The target is the HTH luxR-type domain-containing protein from Pedobacter, and its sequence here is: MMNEPKIKSALYTKMPAELRRVKIFSSRELEILRLLAEGLDSKQIGEVLYLSTLTVRKHRQNMQIRHRCSNTAALISFAFRSGFLT
The starting binder is a nanobody, its residues numbered one by one along the chain: QVQLQESGGGLVQAGGSLRLTCALSERISRFKSLGWFRQPPGKEREFVASLLVNRPFTHYTDSVKGRFTISRDNAENTLYLQMNSLKTEDTAVYYCAARATGPRDPDDFITYWGQGTQVTVSS

Structure prediction before any mutation:
């Protein structure tokens, strides 16, 4: 059973489960990707978003693992090719 | 002891403008970033805008881009938020914030908060 209080968007709960699995980046992840593309490192992104540096590093690592990207440049390139960055 | 004090809030009609001011008790150069947050009625505090102290970089939440401008005056130890084209959904208590490196670990941060100033946008 889906836990509706944990889902931030009513539109997201109406998506078929298969489409939710192909959602590539969360809003937070996209925010971090945009800042990475601006040339900020994890500490600076933490300074900008009021997150800890560790939290930012975990987001970056999780995205790299999930999308099989060996480094940040590959991750950013993937995000541009996929249409998530412009 | 770090103290932040907001001012400039008030009641304004939709489409109007306000300029918020945050006076800091310490020199801006002591901090890594300065920012504004807001707490709408019945909601959690949310990020609005920030700037890096040692790099010319600003960041805005999507809902305020193009309408709000964060800036600072180092000589006056003051942070500003210029709010234009205000909407009723901008109604909130606005807080300024400052972040410094923590005393034990340079990767840790300490965040200092102001007491807040009320902004009410009427239609």
């Amino acid at each position: 059973m889906m836990n509706e209080p944990k889902i931030k968007s009513a539109l997201y709960t109406k998506m078929p489960a298969e489409l939710r699995r192909v959602k590539i980046f969360s809003s937070r992840e996209l925010e971090i990707l945009r800042l990475l593309a601006e040339g900020l490192d994890s500490k600076q992104i933490g300074e900008v978003l009021y997150l800890s540096t560790l939290t930012v590093r975990k987001h970056r690592q999780n995205m790299q693992i999930r999308h099989r990207c060996s480094n940040t440049a590959a991750l950013i390139s993937f995000a541009f090719r996929s249409g998530f960055l412009t | 002891q770090v103290q932040l004090q907001e001012s400039g809030g008030g009641l304004v009609q939709a489409g109007g403008s306000l300029r918020l001011t945050c006076a800091l008790s310490e020199r801006i150069s002591r901090f890594k970033s300065l920012g504004w947050f807001r707490q709408p009625p019945g909601k959690e505090r949310e990020f609005v805008a920030s700037l890096l102290v040692n790099r010319p970089f600003t960041h805005y939440t999507d809902s305020v881009k193009g309408r709000f401008t964060i800036s600072r005056d180092n000589a006056e130890n003051t942070l500003y938020l210029q709010m234009n084209s205000l909407k009723t959904e901008d109604t909130a208590v606005y807080y300024c914030a400052a972040r410094a490196t923590g005393p034990r670990d340079p990767d840790d941060f300490i965040t200092y908060w102001g007491q807040g100033t009320q902004v009410t946008v009427s239609s």
Everything below about who touches whom and who binds better is computed from predicted structures; nothing has been measured in a lab.

The first mutation is D to V at position 108, in CDR3, the longest of the nanobody's three variable loops. This design is predicted to bind about as strongly as the starting binder, which stays on as the incumbent. D108 has no steady contact with the target, and neither does V108. Trading a negative charge for a greasy side chain is a big chemical change, but with no partner on the target it probably has little to act on.

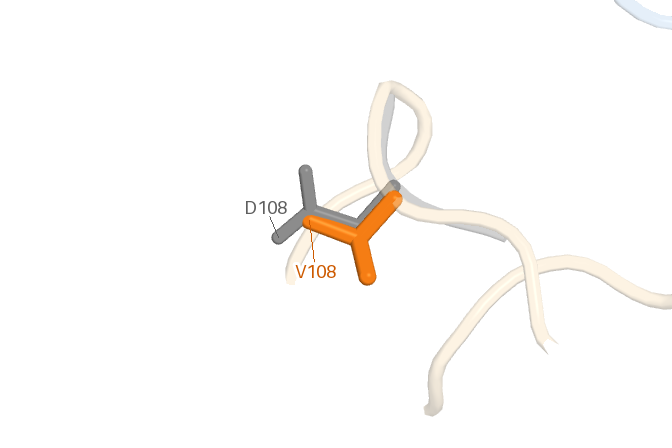
Close-up of D to V at position 108, with the old side chain in gray and the new one in orange; no target residue, which would be blue, is close enough to be drawn. Each close-up shows one of several predicted models, with close polar atoms joined by dashes; only those that persist from model to model count as bonds in the text.

Next comes K to R at position 32, in CDR1. With this mutation the binder is expected to end up binding better, so R32 is carried forward in the new incumbent. K32 rests against the target's E47. R32 does the same and also forms a salt bridge with it, pairing its positive charge with the glutamate's negative one. Elsewhere, the binder's R55 loses a hydrogen bond to the target's Q44. The new salt bridge is the likeliest reason for the gain, and it seems to outweigh that loss.

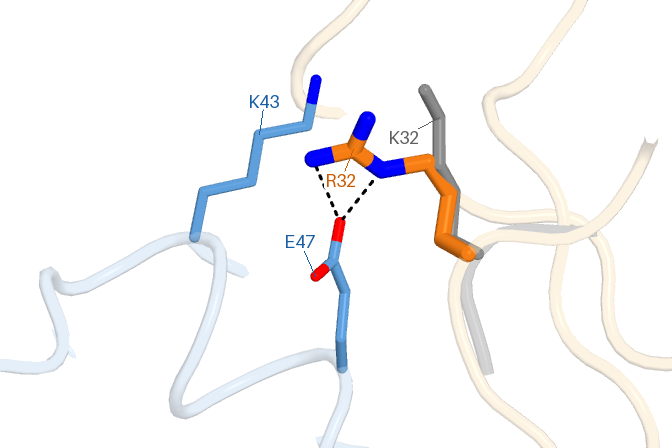
Close-up of K to R at position 32, with the target's K43 and E47.

One residue along CDR1, the mutation is S to D at position 33. If it is made, the binder is predicted to bind the target far worse, and S33 stays. In the incumbent, the S33 side chain hydrogen-bonds to the backbone of the target's E47 and sits snugly against that residue. D33 can't be placed with any confidence in the model, so there is no new contact to read. A plausible reason is that aspartate is larger than serine and brings a negative charge close to E47, which is negative too.

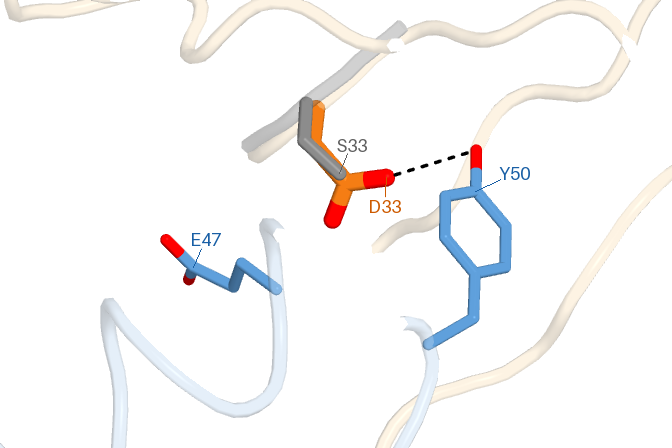
Close-up of S to D at position 33, with the target's E47 and Y50.

In CDR3, the following design has D to T at position 107. It is predicted to bind about as strongly as the incumbent, which is kept unchanged. D107 does three things: its backbone hydrogen-bonds to the target's T53, it packs against T53, and its side chain forms a salt bridge with the target's R57. T107 keeps the first two and, having no charge, loses the third. The inference is that this salt bridge adds little to the predicted binding, unlike the one R32 makes with E47.

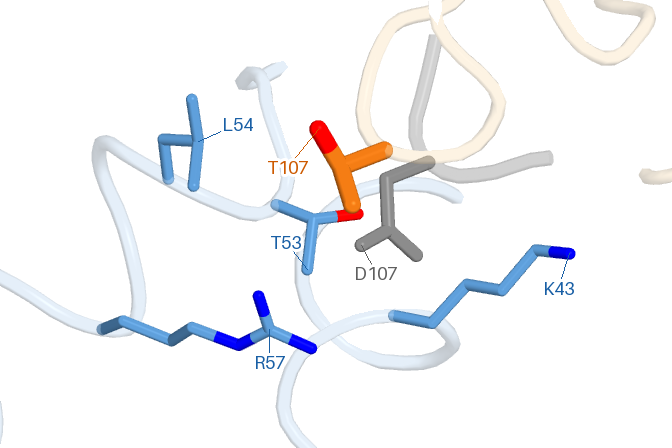
Close-up of D to T at position 107, with the target's K43, T53, L54 and R57.

Over in CDR2, the mutation is S to L at position 50. The binder is predicted to end up binding worse, so S50 stays. The S50 side chain hydrogen-bonds to the backbone of the target's V48. L50 can't do that, and packs against V48 instead. The rest of the interface shifts as well: S33 loses its contacts with E47 and G35 loses its backbone hydrogen bond to Y50, while R32, L52 and R99 pick up new contacts with K43, Q44 and E47. Leucine is bulkier than serine and can't hydrogen-bond through its side chain, so it probably costs more here than its grease returns.

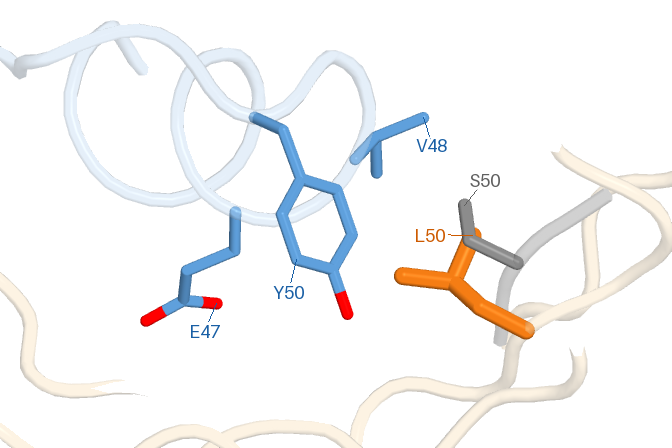
Close-up of S to L at position 50, with the target's E47, V48 and Y50.

The next mutation is R to H at position 55, also in CDR2. If it is made, the binder is expected to bind the target worse, and the incumbent keeps R55. In the incumbent, the R55 side chain now hydrogen-bonds to the backbone of the target's E38 and G39. The model gives H55 no reliable position. Histidine is shorter than arginine and carries less positive charge, so it probably can't replace that reach.

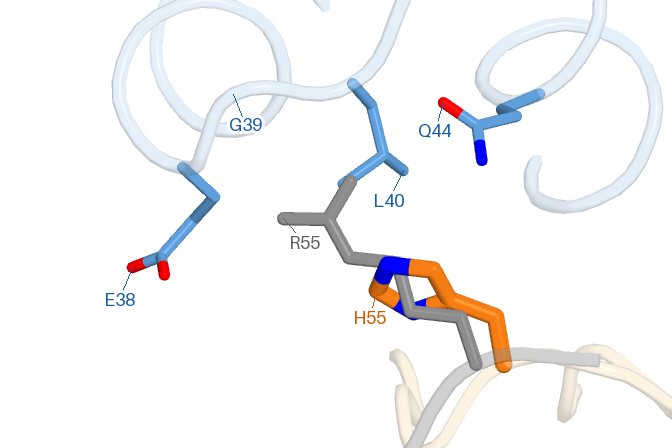
Close-up of R to H at position 55, with the target's E38, G39, L40 and Q44.

The same position then takes R to G. This design, too, is predicted to bind more weakly than the incumbent, and R55 remains. Glycine has no side chain, so the hydrogen bonds to E38 and G39 disappear and no steady contact takes their place. The likely cause is simply the missing arginine side chain, which fits the histidine result as well.

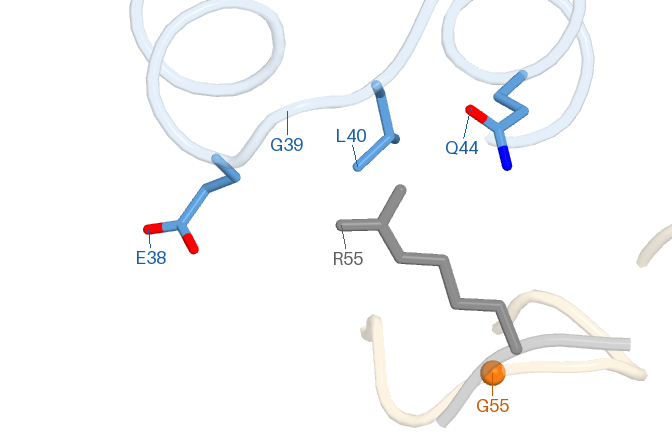
Close-up of R to G at position 55, with the target's E38, G39, L40 and Q44.

Back in CDR1, the mutation is S to I at position 33. The binder is predicted to end up binding far worse, and S33 is kept. Once more the new side chain has no trustworthy placement, and the hydrogen bond to the backbone of E47 can't be made by isoleucine. Since isoleucine is uncharged, charge alone can't explain why both replacements do so badly here. What aspartate and isoleucine share is that they are bigger than serine and lack its hydroxyl, so a small hydroxyl side chain is probably what this spot needs.

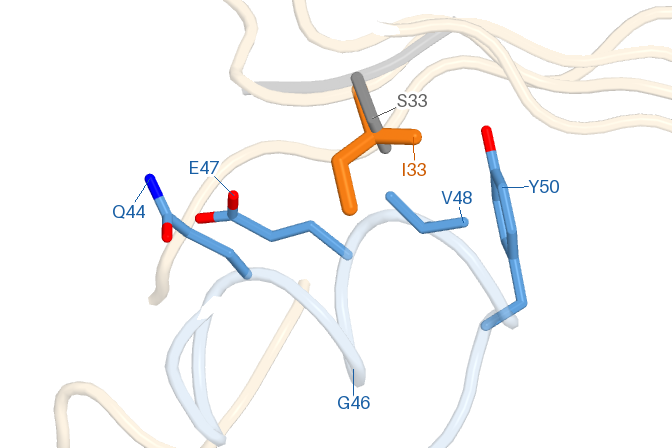
Close-up of S to I at position 33, laid onto the earlier design's pose, with the target's Q44, G46, E47, V48 and Y50.

In CDR3, the mutation is T to S at position 101. If it is made, the binder is predicted to bind the target equally well, and the incumbent stays as it is. T101 only grazes the target's K43, and S101 does the same. Both side chains are small and carry a hydroxyl, and the residue sits at the fringe of the contact, so a near-tie is easy to accept.

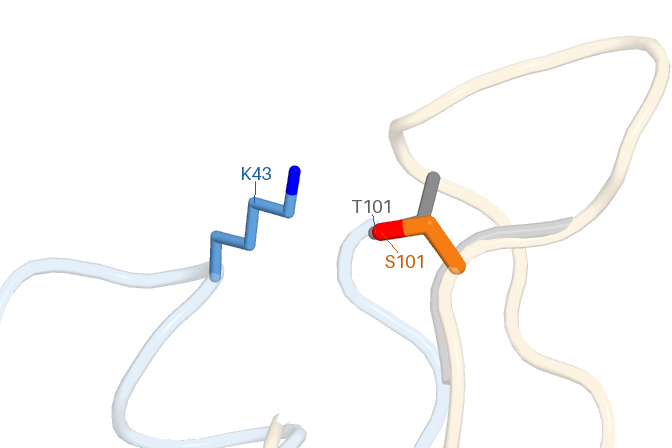
Close-up of T to S at position 101, with the target's K43.

Near the start of CDR3, the next design has A to P at position 97. It is predicted to bind more strongly than the incumbent, and P97 is carried forward alongside R32. Yet the listed contacts are identical: A97 and P97 each make a backbone hydrogen bond to the target's Y50 and pack against its ring. The contacts therefore don't explain the gain. Proline is stiffer than alanine, so it may help hold the loop in its binding shape, but that is only a guess.

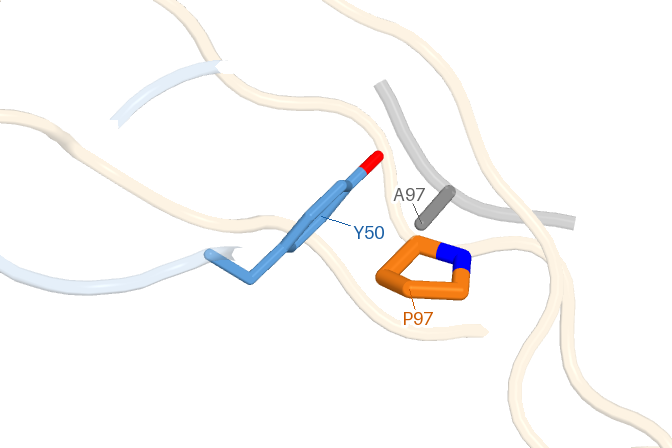
Close-up of A to P at position 97, with the target's Y50.

CDR2 comes up again with F to Y at position 57. The binder is expected to end up binding worse, so F57 stays. The two side chains touch the same target residues, L35, E38, L40 and V48. The only chemical difference is the hydroxyl that tyrosine adds to the ring. Three of those four neighbors are greasy, so a polar group is probably unwelcome among them, though the contact list alone doesn't prove it.

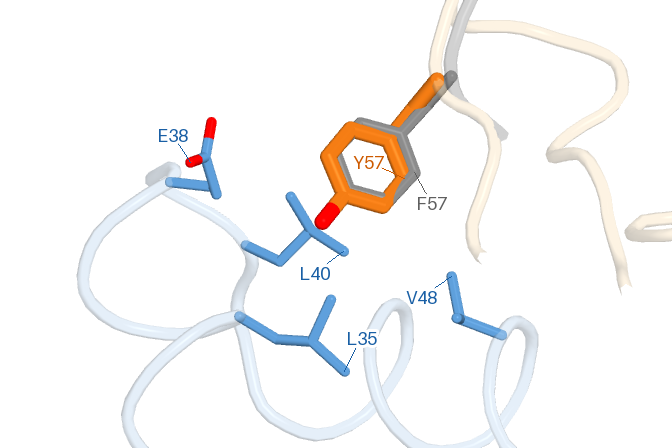
Close-up of F to Y at position 57, with the target's L35, E38, L40 and V48.

Then comes R to H at position 99, in CDR3. If this mutation is made, the binder is predicted to bind the target worse, and R99 is kept. The R99 side chain hydrogen-bonds to the backbone of the target's G46 and L51 and packs on Y50. H99 keeps only the packing on Y50, and D107 also loses its packing on T53. Histidine is shorter than arginine, so losing those two hydrogen bonds is the likely cost.

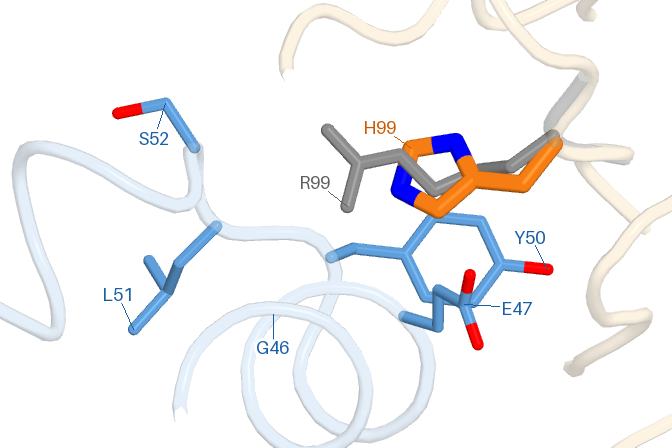
Close-up of R to H at position 99, with the target's G46, E47, Y50, L51 and S52.

In CDR1, the mutation is G to W at position 35. This design is predicted to bind far more weakly than the incumbent, which keeps G35. The glycine touches the target through its backbone alone, with a hydrogen bond to Y50. Tryptophan is the largest side chain there is, and the model finds no dependable position for it. The probable reason is crowding, with a bulky ring system put where there had been no side chain at all.

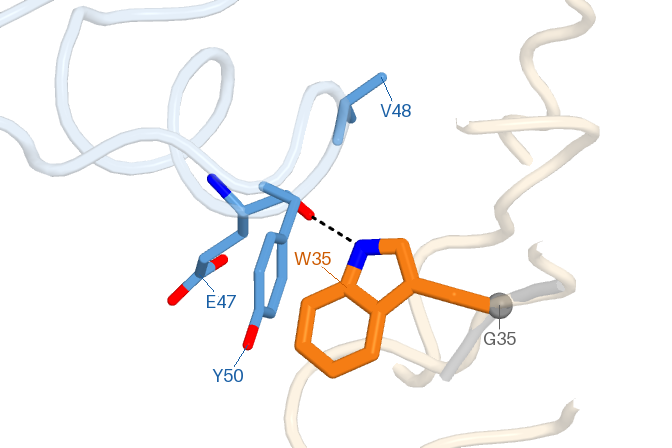
Close-up of G to W at position 35, with the target's E47, V48 and Y50.

Next to P97, the following mutation is A to R at position 98. With it, the binder is predicted to end up binding about as well as before, and the incumbent retains A98. A98 lightly brushes the target's Y50, while R98 has no steady contact. Three backbone hydrogen bonds also drop out of the model: P97 to Y50, P106 to K43 and D107 to T53. Such losses would suggest weaker binding, so the contacts don't account for this near-tie.

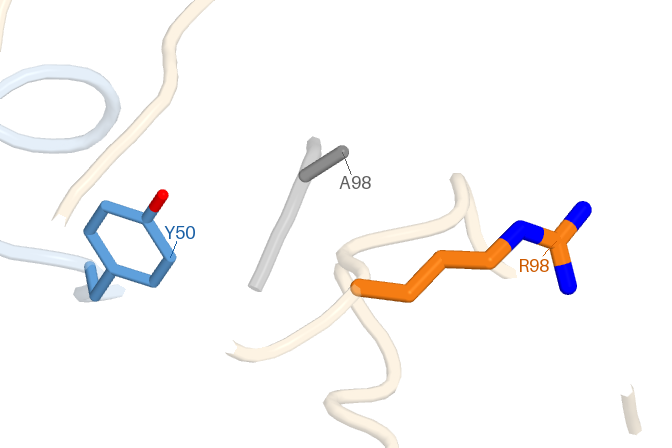
Close-up of A to R at position 98, with the target's Y50.

Position 55 returns with R to F. If the mutation is made, the binder is expected to bind the target worse, so R55 stays. In the current incumbent R55 touches E38, G39, L40 and Q44 only lightly, and F55 keeps just a faint contact with Q44. Histidine, glycine and phenylalanine all lack arginine's length and full positive charge, so that combination is the likeliest thing being missed, even where its contacts look slight.

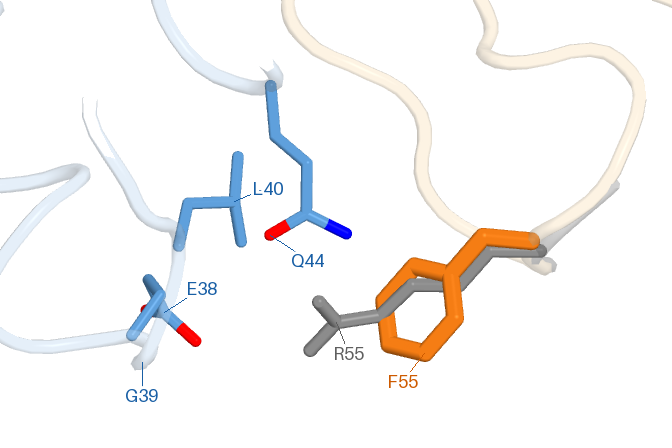
Close-up of R to F at position 55, with the target's E38, G39, L40 and Q44.

At the far end of CDR3, the mutation is T to D at position 111. This design is predicted to bind more strongly than the incumbent, and D111 is carried forward. T111 and D111 both pack on the target's Y50, so the direct contact looks much the same. The one listed change is elsewhere, where the backbone of S33 gains a hydrogen bond to Y50. That may contribute to the improvement, but how a negative charge at 111 would bring it about isn't clear from the contacts.

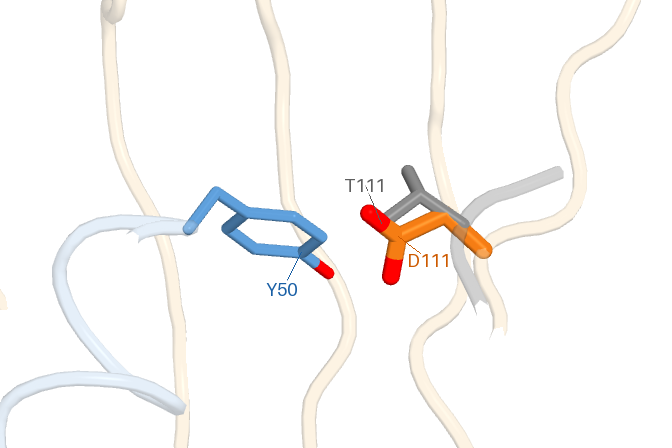
Close-up of T to D at position 111, with the target's Y50.

This last design is the overall best, combining K32R, A97P and T111D, and it is predicted to bind far better than the starting nanobody: QVQLQESGGGLVQAGGSLRLTCALSERISRFRSLGWFRQPPGKEREFVASLLVNRPFTHYTDSVKGRFTISRDNAENTLYLQMNSLKTEDTAVYYCPARATGPRDPDDFIDYWGQGTQVTVSS

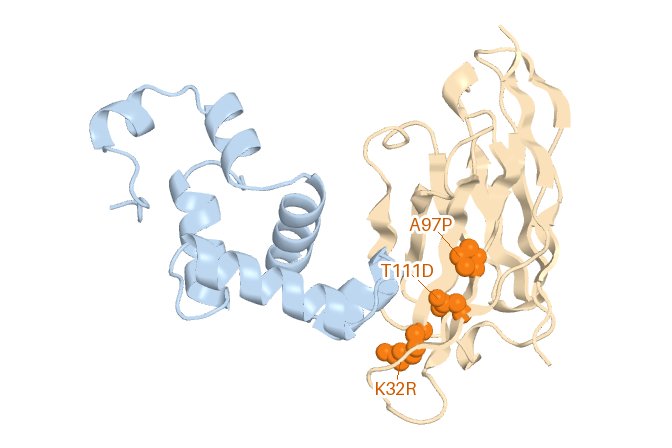
The whole final complex, with the target in pale blue, the binder in pale orange, and the side chains that differ from the start shown as orange spheres.

What does this target want from a binder? The predictions favor a nanobody that grips the stretch from G46 to L51, above all E47, V48 and Y50. Facing E47, they favor arginine at 32, where its positive charge can pair with the glutamate, and a small serine at 33; both larger replacements there are predicted to be far worse. Glycine at 35 leaves room beside Y50, and tryptophan doesn't suit it. Serine at 50 can hydrogen-bond to the backbone of V48, which leucine can't do.

Phenylalanine at 57 suits the greasy patch of L35, L40 and V48, and even one added hydroxyl is predicted to hurt. Arginine is favored at 55 and at 99, where it can reach the target's backbone; histidine falls short at both, as do glycine and phenylalanine at 55. Around Y50, proline at 97 and aspartate at 111 are each predicted to help, though the contacts leave the reasons uncertain.

Positions 101 and 108 look tolerant of the single change tried at each, as does 98, despite the contacts lost there. At 107, the salt bridge to R57 appears dispensable. The main things to avoid are bulk at 33 and 35, a polar group added at 57, and the loss of arginine at 55 or 99. One loose end is K65, whose positive charge sits close to the target's R34 in the final model. Like charges repel, so that pairing may be a weakness, but no mutation there has been tried.